# Side-chain replacements in a minibinder against a heptose bisphosphate phosphatase

A tyrosine projects from a helix of the target, in a site where several phenylalanines lie among charged side chains. The target is D,D-heptose 1,7-bisphosphate phosphatase from the Bacteroidota/Chlorobiota group, and the binder is a 69-residue miniprotein that meets it with its second and third helices. Nothing here is measured in the laboratory: structures and outcomes alike are computed.

Target sequence: MPDNKAIFFDRDGIINYRIVGGYVESKHQFKFIPDFFDLFYLIKKIGYLAIIISNQQGVGKGILSLEDLEQIHSYMQKRLIDIFGFGFDDIYYCTDLTGSGSFRRKPNHGMLLEAIEKWNIDPKSSYMIGDSLTDVIAGKKAGTKTILINHYLTEKPVEADYLFKNLYQVADFLI

Starting binder: MKPYEVLEAVLEEGKRKLGKDSFVIFRAYILDQVLEHDVENLSDEEFDKIVKNIYEFMDRLLARDKRLQ

Each design is built on, and compared with, the best one so far, called the reference.

## Phe57 to Val

As a result of replacing Phe57 with Val in the binder's third helix, predicted affinity increases. The phenylalanine only grazes the target's Pro34 and Asp35, and the valine only grazes its Tyr168. The binder's Arg60 also loses a salt bridge to Asp35 and a backbone hydrogen bond with Tyr168, so the contacts do not explain the gain. This design becomes the reference.

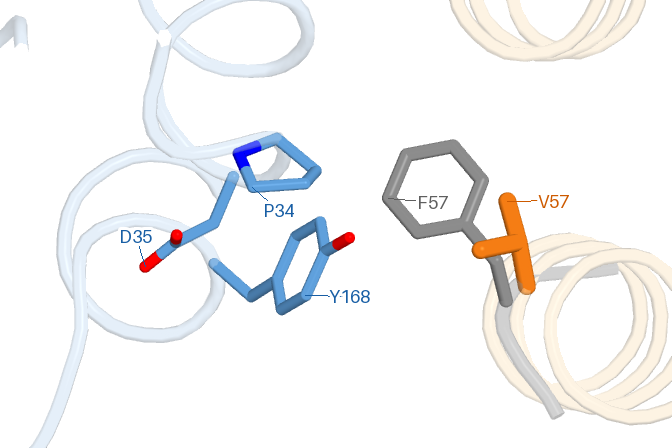
Phe57 to Val near the target's Pro34, Asp35 and Tyr168, with the old side chain gray, the new one orange and target residues blue. Dashes in these pictures mark polar contacts in a single prediction; a bond that most other predictions lack is treated as absent in the text.

## Ile25 to Lys and Arg67 to Phe

Replacing Ile25 with Lys in the second helix and Arg67 with Phe in the third appears, in the prediction, to impair binding severely. No reliable pose emerges. In the reference, Ile25 rests against the target's Asp38, Tyr41 and Leu42, while Arg67 pairs with its Asp172. Burying a charge and removing a salt bridge could each be costly, and their effects cannot be separated. Neither replacement is kept.

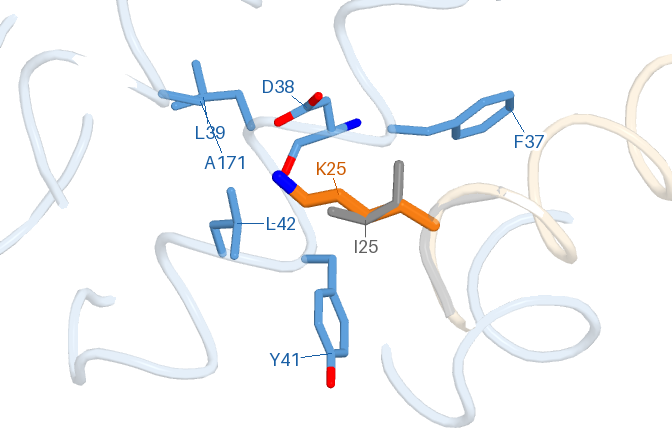
Ile25 to Lys, laid onto the earlier design's pose, with the target's Phe37, Asp38, Tyr41 and Leu42.

## Leu68 to Trp

The predicted effect of Leu68 to Trp, at the end of the third helix, is a loss of binding. Both side chains lie against the target's Ile175, so the larger ring finds no new partner. The binder's Arg64 loses a salt bridge to the target's Asp172, suggesting that the bulk disturbs its surroundings. Leucine stays.

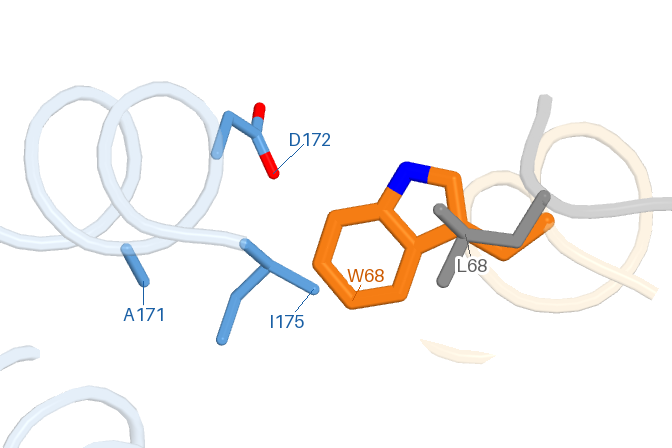
Leu68 to Trp beside the target's Ala171, Asp172 and Ile175.

## Asp32 to Tyr and Glu56 to Asn

Carrying Asp32 to Tyr in the second helix and Glu56 to Asn in the third, the binder is expected to attach more firmly. The aspartate touches the target's Phe37 and forms a salt bridge with its Arg79. The tyrosine gives up that bridge, but packs among the target's Phe32, Phe37 and Ile83 and hydrogen-bonds to the Phe32 backbone. The binder's Glu36 also gains a hydrogen bond to the target's Tyr75.

A ring with a polar tip suits a hydrophobic patch bordered by backbone, and position 56 makes no lasting contact in either form. Tyrosine is thus the likelier cause, although it is not tested alone. Both replacements enter the reference.

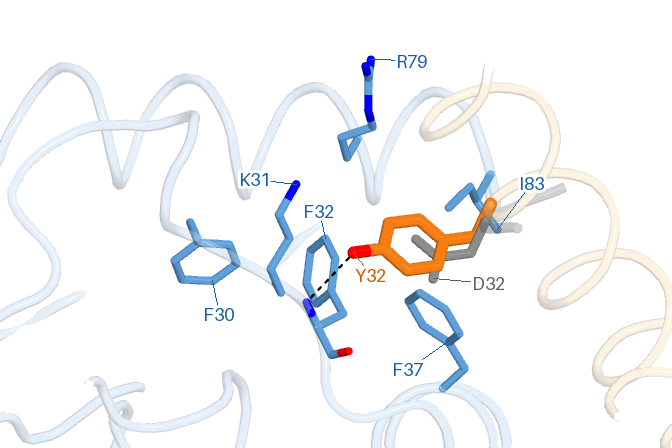
Asp32 to Tyr among the target's Phe32, Phe37, Arg79 and Ile83.

## Val24 to Ile, Leu35 to Met and Leu61 to Phe

With Val24 to Ile and Leu35 to Met in the second helix, and Leu61 to Phe in the third, predicted affinity holds. Position 24 keeps the target's Tyr41 but loses its Phe84, and methionine covers the target's Arg79 and Ile83 as leucine does. Phe61 packs against the target's Asp38 and Tyr168, where leucine only brushes Asp38. These hydrophobic exchanges may each be tolerated or may cancel out. The reference is unchanged.

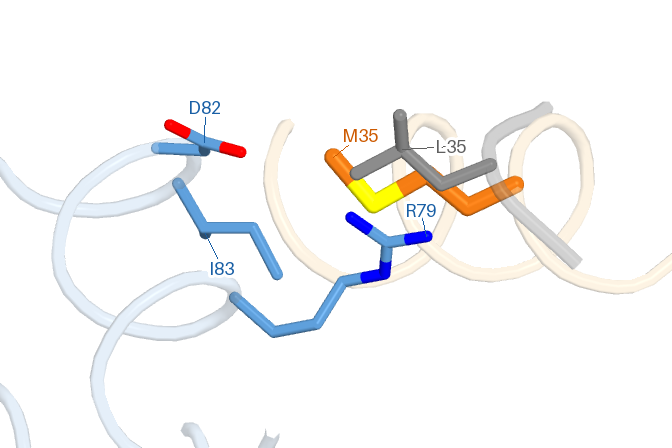
Leu35 to Met near the target's Arg79, Asp82 and Ile83.

## Arg64 to Tyr

Arg64 to Tyr, in the third helix, appears to weaken modelled binding greatly. The arginine forms salt bridges with the target's Asp38 and Asp172 and touches its Ile175. Tyrosine packs against Asp172 and Ile175 and hydrogen-bonds to the backbone of the target's Tyr168, but offers the carboxylates no countercharge. That probably accounts for the loss, even though the binder's Arg60 now pairs with Asp38. Arginine is retained.

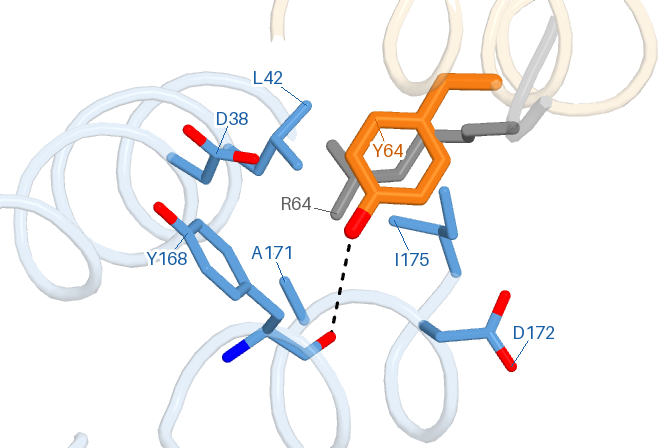
Arg64 to Tyr with the target's Asp38, Tyr168, Asp172 and Ile175.

## Tyr29 to Ala and Glu36 to Met

The computed verdict on Tyr29 to Ala and Glu36 to Met, both in the second helix, is a large loss. Alanine cannot reach the target's Pro34, on which the tyrosine rests. Methionine gives up the glutamate's salt bridge to the target's Lys31 and hydrogen bond to its Tyr75, leaving a glancing touch on the latter. The binder's Leu35 also slips off the target's Arg79. Either replacement could be responsible, and both are discarded.

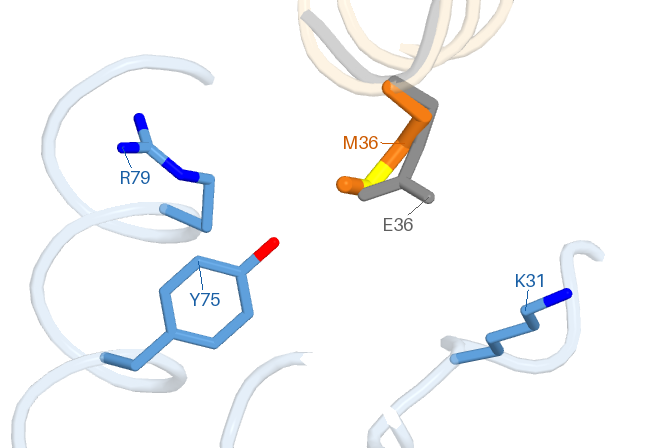
Glu36 to Met near the target's Lys31, Tyr75 and Arg79.

## Val10 to Ile

Carrying Val10 to Ile in the first helix, the binder is predicted to attach about as firmly as before. Neither side chain holds a contact with the target, so an extra methyl group plausibly matters little. The reference keeps valine.

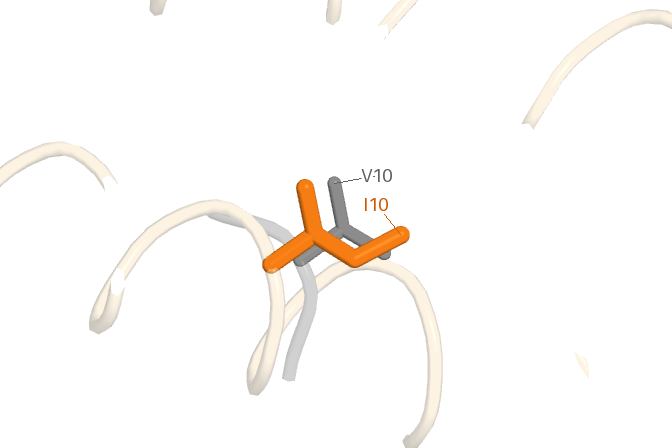
Val10 to Ile, with no target residue close enough to be drawn.

## Asp21 to Asn and Arg64 to Phe

As a result of Asp21 to Asn in the second helix and Arg64 to Phe in the third, predicted affinity falls sharply. The complex has no dependable pose. In the reference, Asp21 hydrogen-bonds to the target's Tyr41 and pairs with its Lys45, while Arg64 bridges its Asp38 and Asp172. Both charges are removed at once. The earlier tyrosine at 64 suggests that a ring there is damaging enough, leaving the cost of Asn21 unknown. Neither is adopted.

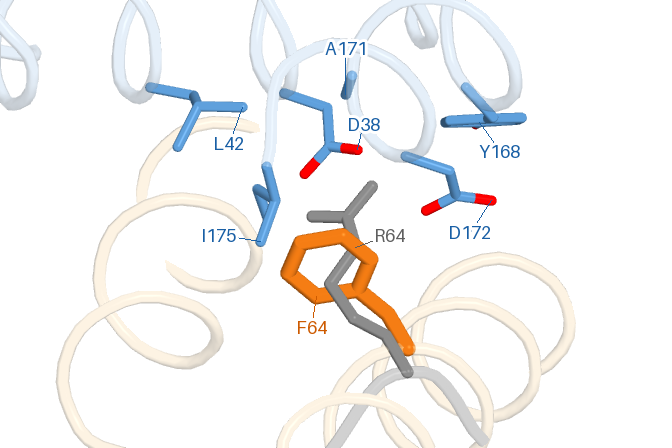
Arg64 to Phe with the target's Asp38, Tyr168, Asp172 and Ile175.

## Lys2 to Ser and Arg60 to Asn

Lys2 to Ser in the N-terminal loop and Arg60 to Asn in the third helix appear to have no net effect on predicted binding. Position 2 stays clear of the target, and asparagine lies against the target's Tyr168 as arginine does, so charge seems dispensable at 60. Minor contacts shift, and the binder's Arg64 loses its bridge to the target's Asp172 without evident cost. The reference stands.

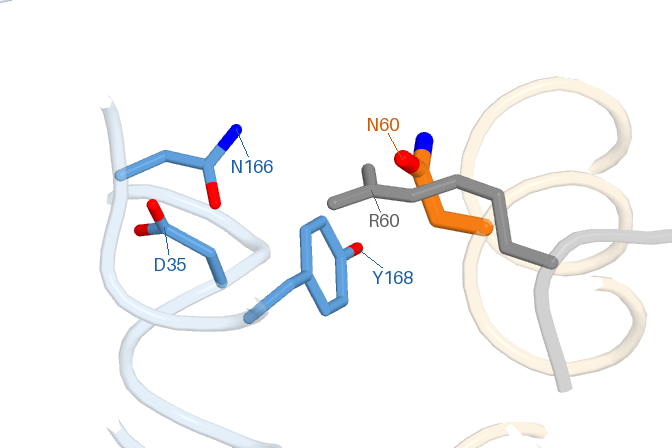
Arg60 to Asn near the target's Asp35, Asn166 and Tyr168.

## Arg60 to Tyr and Arg64 to Ile

The prediction for Arg60 to Tyr with Arg64 to Ile, a turn apart on the third helix, is a large loss of binding. Both new side chains pack against the target's Tyr168. However, the salt bridges from position 64 to the target's Asp38 and Asp172 disappear, as does that from the binder's Arg67 to Asp172. Tyr60 may contribute, but the result again fits a need for positive charge at 64. The pair is set aside.

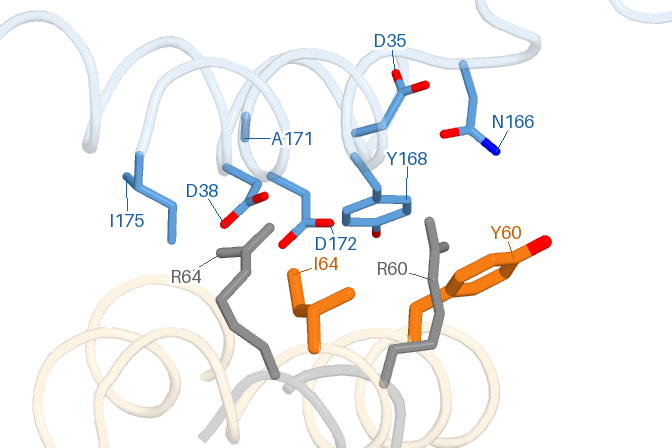
Arg64 to Ile and Arg60 to Tyr with the target's Asp38, Tyr168 and Asp172.

## Ala28 to Phe

Carrying Ala28 to Phe in the second helix, the binder is expected to attach far less firmly. Alanine sits against the target's Phe84, and phenylalanine adds contacts with its Tyr41 and Ile83. Yet the binder's Asp21 loses its hydrogen bond to Tyr41 and its packing against Tyr41 and the target's Lys45. The ring probably needs more room than this close approach allows, displacing the start of the helix. Alanine remains.

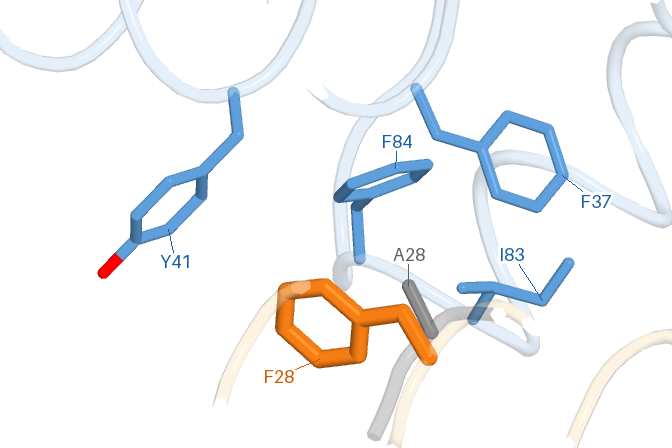
Ala28 to Phe among the target's Phe37, Tyr41, Ile83 and Phe84.

## Arg60 to Asn and Leu61 to Val

With Arg60 to Asn and Leu61 to Val in the third helix, predicted affinity rises. Asn60 keeps the contact with the target's Tyr168, and Val61 brushes both Asp38 and Tyr168 where leucine brushes only Asp38. The binder's Ile25 gains the target's Phe37, while its Arg64 exchanges the salt bridge with Asp172 for simple packing. Since Asn60 brings no gain alongside Ser2, valine or the combination may be responsible, perhaps by letting the helix settle. This design becomes the reference.

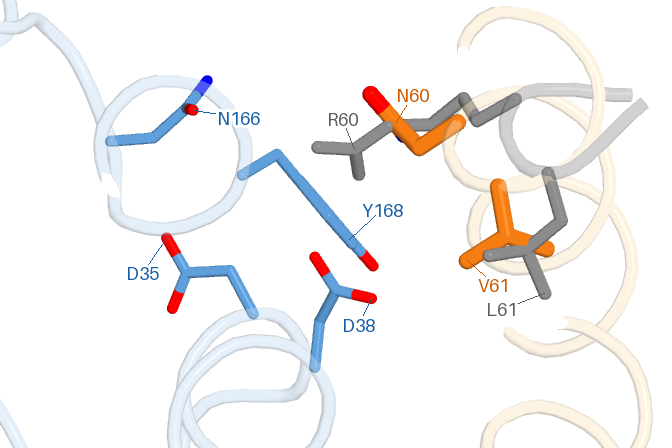
Arg60 to Asn and Leu61 to Val near the target's Asp35, Asp38 and Tyr168.

## Tyr4 to Met, Phe26 to Leu and Glu40 to Asp

Tyr4 to Met in the first helix, Phe26 to Leu in the second and Glu40 to Asp in the following loop together appear to improve modelled binding. None of these positions holds a contact with the target before or after, so the interface offers no explanation. An effect on the binder's own fold is possible. All three are carried forward.

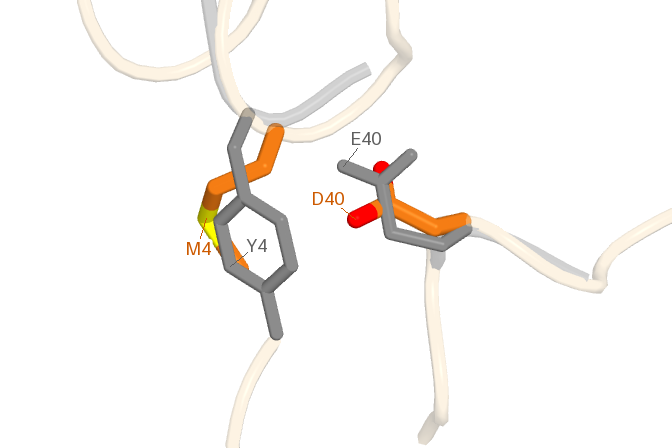
Tyr4 to Met and Glu40 to Asp, with no target residue close enough to be drawn.

## Val6 to Arg

The computed result for Val6 to Arg, in the first helix, is essentially no change in binding. Neither residue engages the target, so the added charge has no partner there. The binder's Arg64 stops packing against the target's Asp172, with no apparent penalty. Valine is kept.

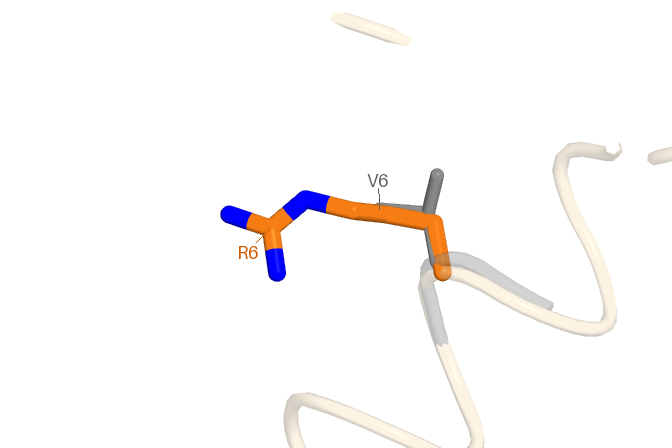
Val6 to Arg, with no target residue close enough to be drawn.

## What the target asks of a binder

The best design combines Met4, Leu26, Tyr32, Asp40, Asn56, Val57, Asn60 and Val61. It is predicted to bind far better than the starting design, with a confidently modelled interface.

Final binder: MKPMEVLEAVLEEGKRKLGKDSFVILRAYILYQVLEHDVDNLSDEEFDKIVKNIYNVMDNVLARDKRLQ

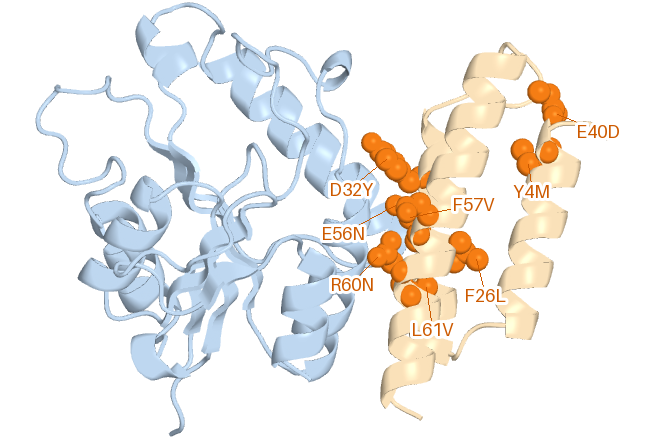
The final complex, with the target pale blue, the binder pale orange and the side chains that differ from the start as orange spheres.

The predictions favor a second helix that fits the target's aromatic surface closely: hydrophobic Ile25 against Phe37 and Tyr41, small Ala28 against Phe84, Tyr29 over Pro34, and Tyr32 reaching Phe32, Phe37 and Ile83. Acidic residues flank this patch, with Asp21 facing the target's Tyr41 and Lys45, and Glu36 its Tyr75 and Arg79. Of these positions, only 28 is tested alone.

On the third helix, they favor arginine at 64, paired with the target's Asp38; its second bridge, to Asp172, seems dispensable. Arg67 pairs with Asp172 in the best design, compact side chains suit 57, 60 and 61, and leucine suffices against the target's Ile175. The replacements to avoid are bulky rings at 28 or 68 and aromatic or aliphatic residues at 64, for which added packing does not make up the predicted loss.